Biochemist: The target is small ribosomal subunit protein bS6 from a Deltaproteobacteria bacterium, with this sequence: MRRYETLFIVDPELTDENLKEVAEKFKNIILADKGHIIKYDEWGKRKLAYPVRKHDYGFYILLDYCGPSDIVNELERNMRIDERVLKYITVKISDSFDQEDLEEIKKAEKPAEIPQEAEKAEEVAAQETIEESSEHEKKVGERVESSESKEEKSSS

The starting minibinder is: SEDDLDKFIDLLRDDKFGSPADIMLNIKIFLENSKDLSEKDYKRIIKVVKEHPLVSDEVIKEIKKLIKKAKKKQKKKQ

Co-folded model of the target and the binder:
Amino acid sequence: MRRYETLFIVDPELTDENLKEVAEKFKNIILADKGHIIKYDEWGKRKLAYPVRKHDYGFYILLDYCGPSDIVNELERNMRIDERVLKYITVKISDSFDQEDLEEIKKAEKPAEIPQEAEKAEEVAAQETIEESSEHEKKVGERVESSESKEEKSSS
Amino acid sequence: SEDDLDKFIDLLRDDKFGSPADIMLNIKIFLENSKDLSEKDYKRIIKVVKEHPLVSDEVIKEIKKLIKKAKKKQKKKQ
């Protein structure tokens, strides 16, 4: 058998039901051609580097699978004619992949590991510039008031 | 253009890719939207992807096939 990855981009405007239908269609094509699904992974909506059929986003789905050498032709033929699939690509991962390899992968399942890399905002030491000390002009707007009562309080 | 290629090379090195197919798709899209790439440009792409931990010898063969197809298409446009 050979091992492949097919990554395909689906119309992001599809309902959840249609999205599920698309994914099951292609999984079933793999199974019907005597293939085995190693991994099915929905990556979700991602912005496209270039628009595809006027979509700026696409819903990415990864299929990692193995099977006879003609399985890719059938899978890709079905993707090519499906209007819900915007783009696809298949990559041969291994030219020789047998049942022992498949079992080894299933035994070595690992939890997903999160990439590291924290974002450390750069502290923009933007020249602090404070100096608004111009604020203390206590311009006394209040002493303006002193003559409002006009009645002579105490005059002499 | 060379600025577009430089940005694409930076993208390939940034390595936010989830799988070999992700890398391949990004290359395919870039090639489909680029024109007048030179042999040196193609070699730059291959060099960078060879450094990527997700890229095996088999994946390199697939990338080279993709590039060969893009070159053939560019020639037909003449």

Structural biologist: Every structure and change in binding here is a computational prediction, not an experimental observation.

Biochemist: The first candidate is p.Phe17Tyr, at a binder loop residue with no stable target contact. What happens?

Structural biologist: It ranks worse. Tyr17 reaches the target's Trp43 and Arg46, and binder Ala21 settles against target Glu5. These added contacts don't explain the decline, and we keep the starting sequence as the working design.

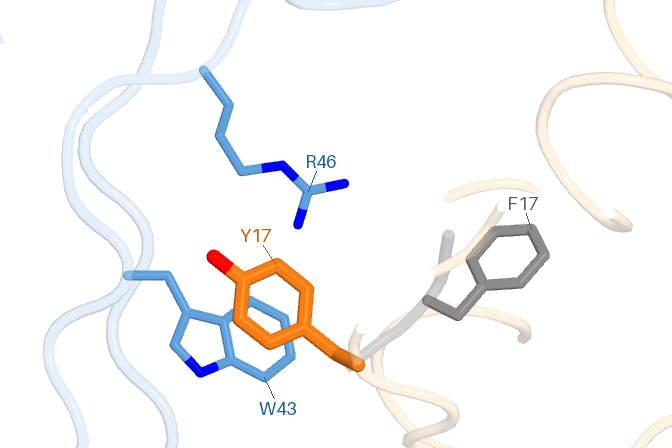
The p.Phe17Tyr site near target Trp43 and Arg46, with the old side chain gray, the new one orange and target residues blue. Dashes in these pictures mark polar contacts in a single prediction; the description keeps to bonds found in a majority of the models.

Biochemist: What about p.Asn33Ala with p.Glu58Ala? Asn33, in the binder's second helix, touches target Tyr50. Glu58, in its fourth, lies against target Ile93, near the like charge of Asp95.

Structural biologist: The modelled interface deteriorates. Ala33 still touches Tyr50, but Ala58 has no lasting contact and the binder shifts. Its Ile29 and Phe30 gain target Val52 and Tyr50 respectively, while Pro20 leaves Ile93 and Ala21 loses its backbone hydrogen bond to Glu5. Those losses may outweigh any relief of repulsion, though neither mutation can be singled out.

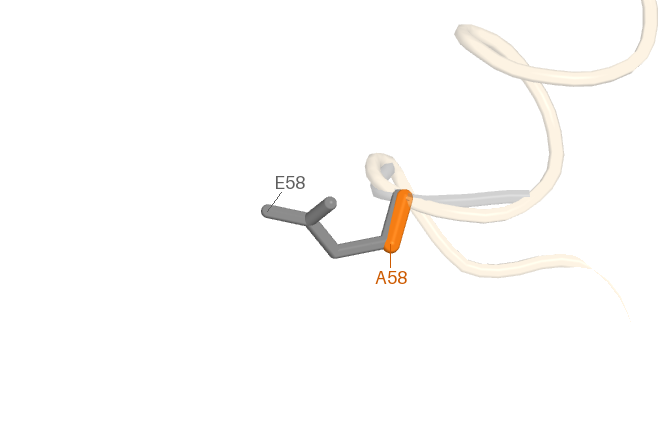
The p.Glu58Ala site, with the old binder overlaid on the new pose and no target residue close enough to draw.

Biochemist: Take p.Pro20Ser with p.Leu66Phe. Binder Pro20 rests on target Ile93, while Leu66 only grazes target Ile89.

Structural biologist: The calculation disfavors the pair. Phe66 contacts Ile89 and binder Phe30 reaches Tyr50, but Ser20 merely brushes target Glu5 and Val91, and Ala21's hydrogen bond disappears. Losing proline's nonpolar ring could be the cost, but the two mutations aren't separated.

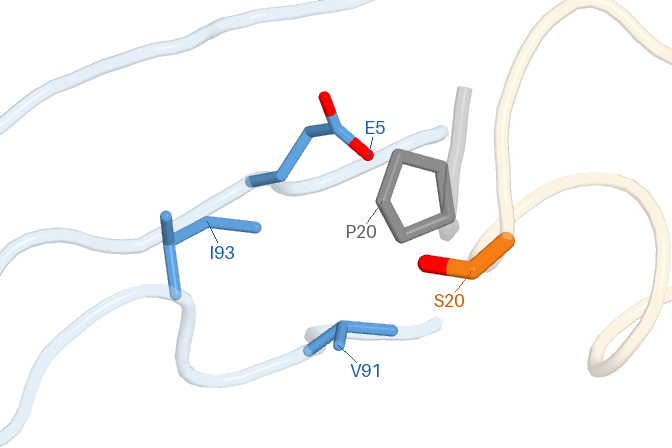
The p.Pro20Ser site with target Glu5, Val91 and Ile93.

Biochemist: And p.Asp22Tyr? This binder aspartate sits against target Leu7 and Trp43 and forms a salt bridge with Arg46.

Structural biologist: That candidate is expected to be a weaker binder. Tyr22 keeps Leu7 and Trp43 and adds target Tyr60, while binder Ala21 gains Leu7. The salt bridge is gone, however, and extra packing apparently cannot replace it.

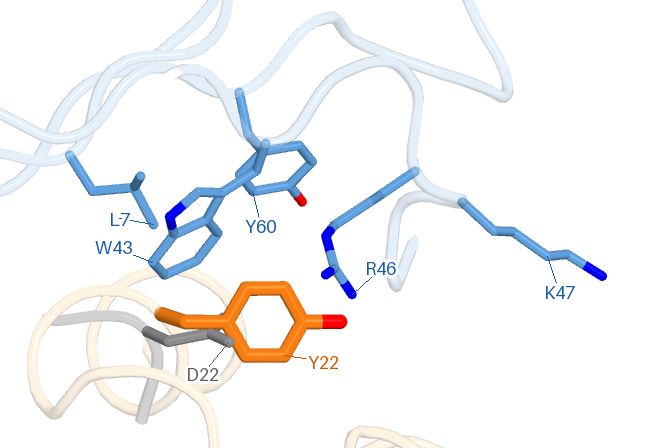
The p.Asp22Tyr site among target Leu7, Trp43, Arg46 and Tyr60.

Biochemist: Binder Glu32 forms a salt bridge with target Lys87. How does p.Glu32Arg fare?

Structural biologist: It is inferior by the score. Arg32 finds no stable partner, the pose moves, and binder Leu25 trades target Leu7 for Lys87. Replacing an attraction with a positive charge near lysine is the likely problem.

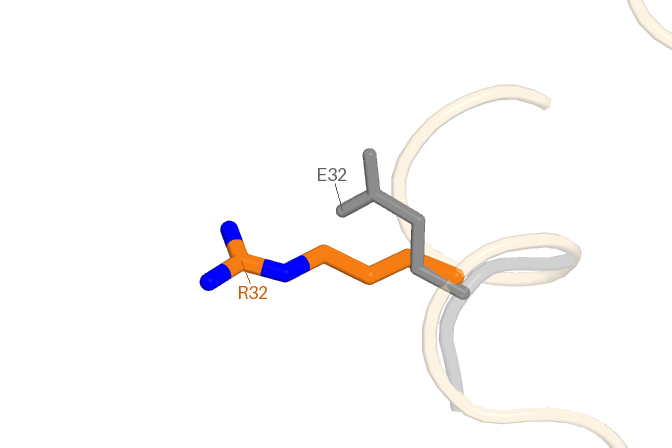
The p.Glu32Arg site, with the old binder overlaid on the new pose and no target residue near enough to show.

Biochemist: What does p.Pro20Lys do on its own, at the binder proline that meets target Ile93?

Structural biologist: The candidate ranks worse. Lys20 makes a backbone hydrogen bond to target Glu5, and binder Ala21 and Phe30 gain contacts with Glu5 and Tyr50 respectively. Like serine, though, lysine gives up Ile93, which suggests that the compact proline ring suits this spot.

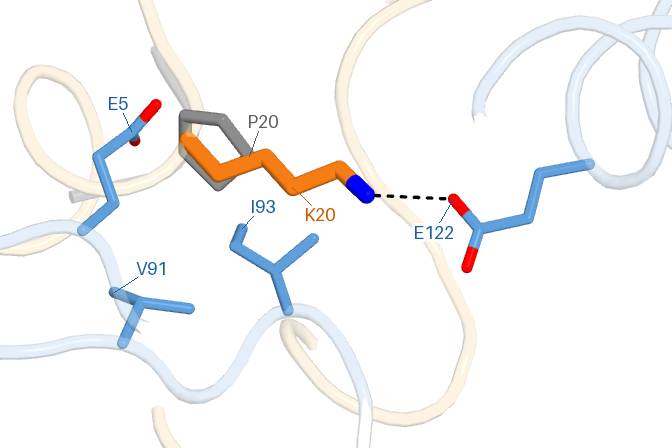
The p.Pro20Lys site near target Glu5, Val91 and Ile93, with the old binder overlaid on the new pose.

Biochemist: Next is p.Ile29Arg, where the binder's isoleucine leans on target Tyr50.

Structural biologist: The calculation strongly disfavors it, and the binder can't be placed reliably enough to describe new contacts. Presumably a long, charged side chain is a poor substitute for a nonpolar one against that ring.

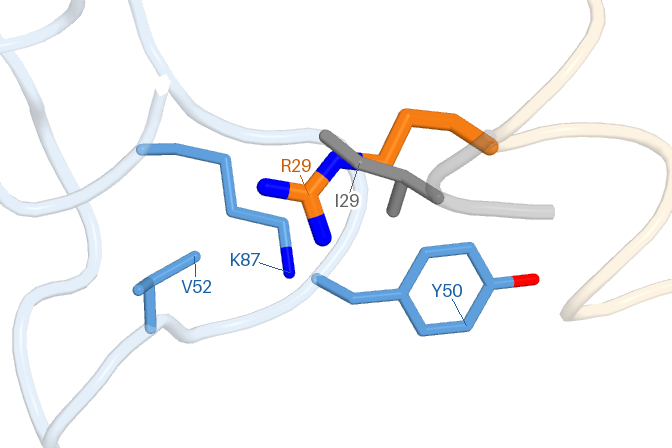
The p.Ile29Arg site with target Tyr50, Val52 and Lys87.

Biochemist: How about p.Asp22Lys, at the binder acid that touches target Leu7 and Trp43 and pairs with Arg46?

Structural biologist: We'd expect a much weaker binder, and its position on the target is uncertain. Tyrosine removes the negative charge, whereas lysine reverses it, so repulsion from Arg46 could explain the steeper fall. The working design is still the starting sequence.

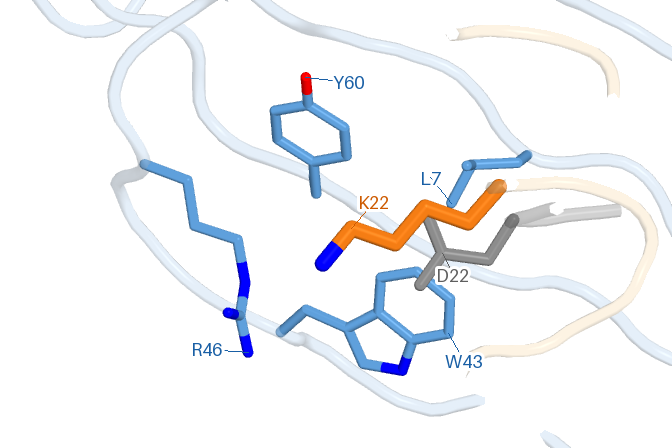
The p.Asp22Lys site with target Leu7, Trp43, Arg46 and Tyr60.

Biochemist: Now p.Gly18Lys with p.Asp22Glu. Gly18, in a binder loop, hardly reaches target Trp43, and Asp22 has the contacts just mentioned.

Structural biologist: The modelled interface improves, and both mutations enter the working design. Lys18 lies against Trp43, while Glu22 retains Leu7, Trp43 and the Arg46 salt bridge. Lysine's hydrocarbon stretch may cover the aromatic ring, or the longer acid may fit more comfortably. We can't apportion the credit.

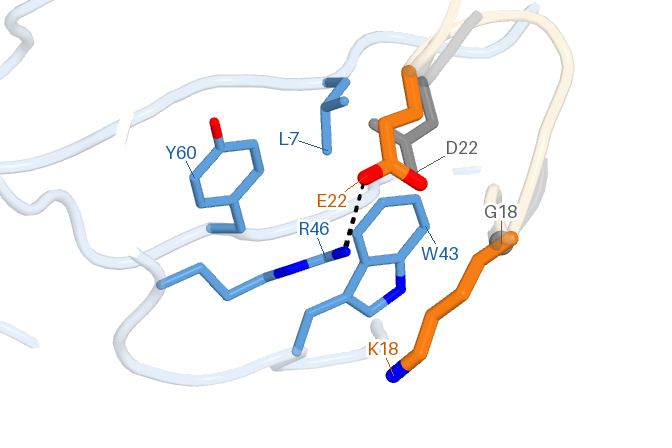
The p.Gly18Lys and p.Asp22Glu sites with target Leu7, Trp43, Arg46 and Tyr60.

Biochemist: On that background, what about p.Glu32Asp, shortening the binder's salt-bridge partner for target Lys87?

Structural biologist: It ranks about the same, so Glu32 stays. Aspartate preserves the bridge. Alongside the arginine result, this suggests that charge matters more than length here.

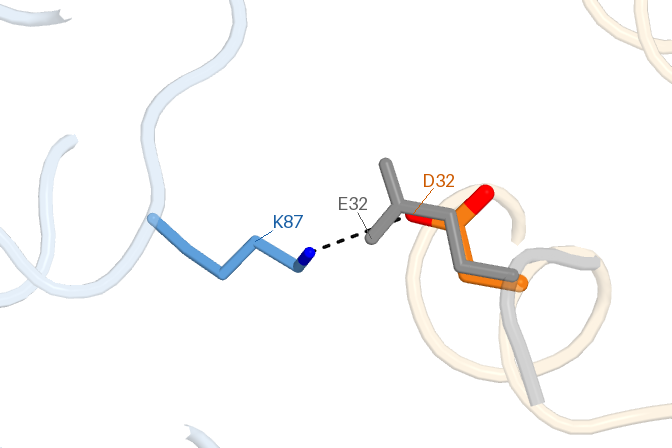
The p.Glu32Asp site beside target Lys87.

Biochemist: Then comes p.Asp15Gly, at a binder loop residue that makes no lasting contact with the target.

Structural biologist: This one is superior by the score, and Gly15 joins the working design. It doesn't engage the target either, so contacts offer no explanation. Glycine might let the loop adopt a more comfortable shape, but that is conjecture.

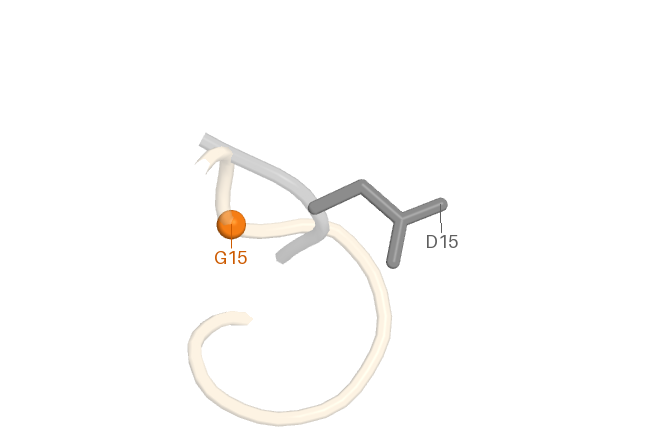
The p.Asp15Gly site, with no target residue close enough to draw.

Biochemist: Binder Lys28 touches target Ile89 and hydrogen-bonds to the backbone of Tyr88. What follows from p.Lys28Phe?

Structural biologist: The calculation favors it, and we carry it forward. Phe28 gives up the hydrogen bond but packs against both Lys87 and Ile89. Binder Leu25 also gains target Tyr60, and binder Val59 rests on target Val91. The ring probably suits the nonpolar surface formed by Ile89 and the stem of Lys87, and it removes a positive charge near that lysine.

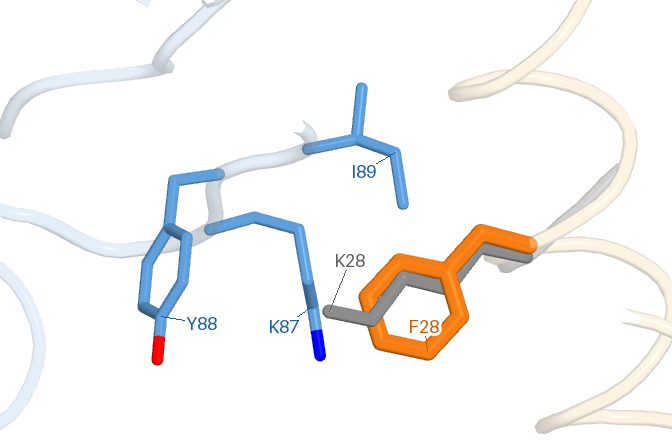
The p.Lys28Phe site with target Lys87, Tyr88 and Ile89.

Biochemist: And p.Asn33Tyr, where the binder's asparagine meets target Tyr50?

Structural biologist: It is expected to bind more weakly than the working design. Tyr33 still touches Tyr50, so the larger ring brings no new partner. Farther off, binder Glu62 loses a hydrogen bond to the backbone of target Lys92, but the cause of the decline is unclear.

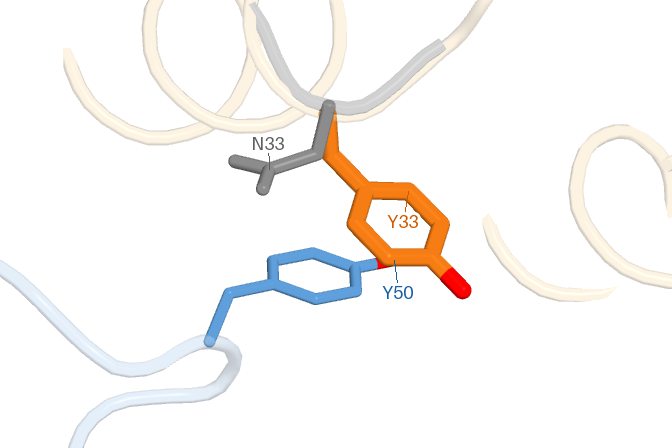
The p.Asn33Tyr site beside target Tyr50, with the old binder overlaid on the new pose.

Biochemist: Consider p.Glu62Arg. Besides that backbone hydrogen bond, binder Glu62 lies against target Val91 and Lys92.

Structural biologist: Here the modelled interface deteriorates, and Glu62 stays. Arg62 bonds to the backbone of target Thr90 instead. Binder Leu25 gains Lys87, but Pro20 loses Ile93, and Ala21 loses both its packing and its hydrogen bond with Glu5. A positive charge near Lys92 may unsettle this whole side of the interface.

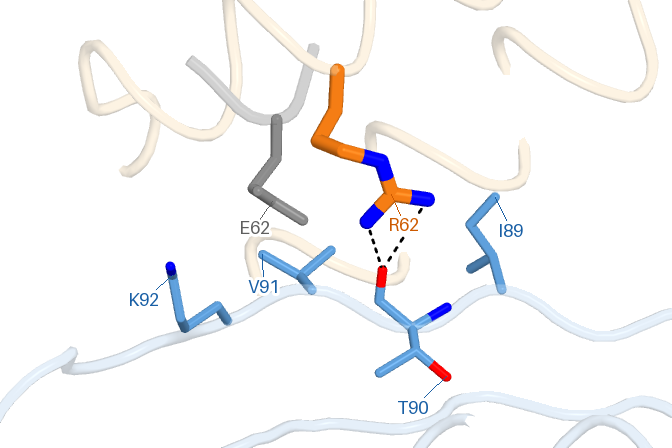
The p.Glu62Arg site with target Ile89, Thr90, Val91 and Lys92.

Biochemist: What of p.Leu11Glu with p.Phe17Tyr? Neither Leu11, in the binder's first helix, nor Phe17 has a stable target contact.

Structural biologist: The pair is about level by the score and isn't kept. Neither new residue engages the target, so Tyr17's earlier contacts and penalty both seem to depend on the surrounding sequence.

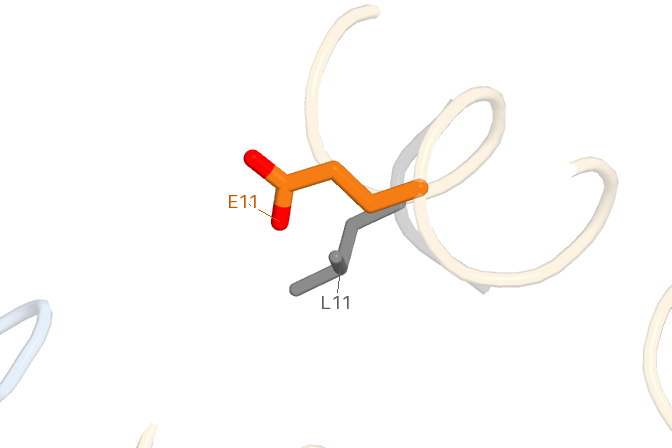
The p.Leu11Glu site in the double mutant, with no target residue near enough to show.

Biochemist: And p.Leu11Glu alone, at that same binder position away from the target?

Structural biologist: The ranking hardly moves, and Leu11 stays. Glu11 makes no stable contact. Binder Glu58 does lose Ile93, and Glu62 loses its packing and hydrogen bond with Lys92, so those particular contacts appear not to be decisive.

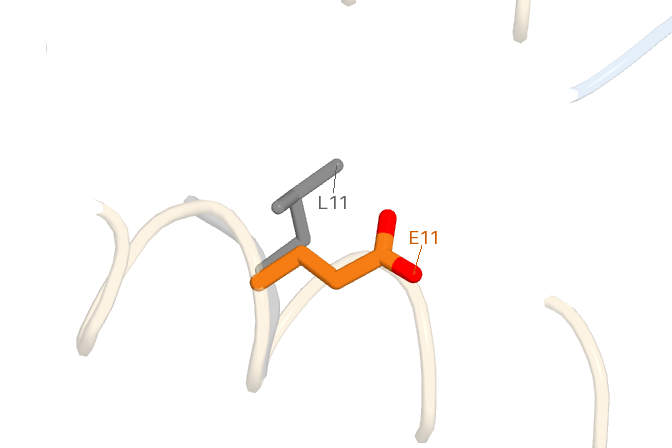
The p.Leu11Glu site in the single mutant, with no target residue close enough to draw.

Biochemist: Which design comes out best overall?

Structural biologist: The working design carrying p.Asp15Gly, p.Gly18Lys, p.Asp22Glu and p.Lys28Phe. It ranks far better than the start, and its interface is predicted with confidence. Its sequence is: SEDDLDKFIDLLRDGKFKSPAEIMLNIFIFLENSKDLSEKDYKRIIKVVKEHPLVSDEVIKEIKKLIKKAKKKQKKKQ

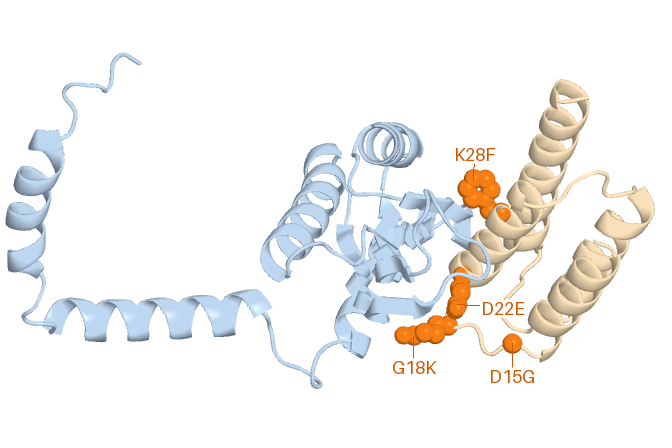
The final complex, with the target pale blue, the binder pale orange and side chains that differ from the start as orange spheres.

Biochemist: So what does this target want from a binder?

Structural biologist: The predictions favor a helix laying nonpolar side chains across the target's strands. Binder Pro20 covers target Ile93, Met24 meets Ile89 and Val91, Leu25 meets Leu7, Ile9, Tyr60 and Ile89, and an aromatic ring at 28 covers Lys87 and Ile89. Binder Ile29, Phe30 and Asn33 gather at the target's loop residue Tyr50, and Val59 rests on Val91. Binder Ser19 and the Ala21 backbone hydrogen-bond to target Glu5, although positions 19, 21, 24, 25, 30 and 59 go untested.

Around that core, the calculation favors acids at binder positions 22, 32 and 62, facing target Arg46, Lys87 and Lys92. Either acid serves at 32. In the loop it prefers Gly15, while Lys18 against target Trp43 is supported only together with Glu22.

It disfavors positive charges at 22 and 29 most strongly, and also at 32 and 62, along with replacing Pro20 or putting tyrosine at 22 or 33. Extra contacts alone don't ensure a stronger predicted binder, especially when they cost a salt bridge.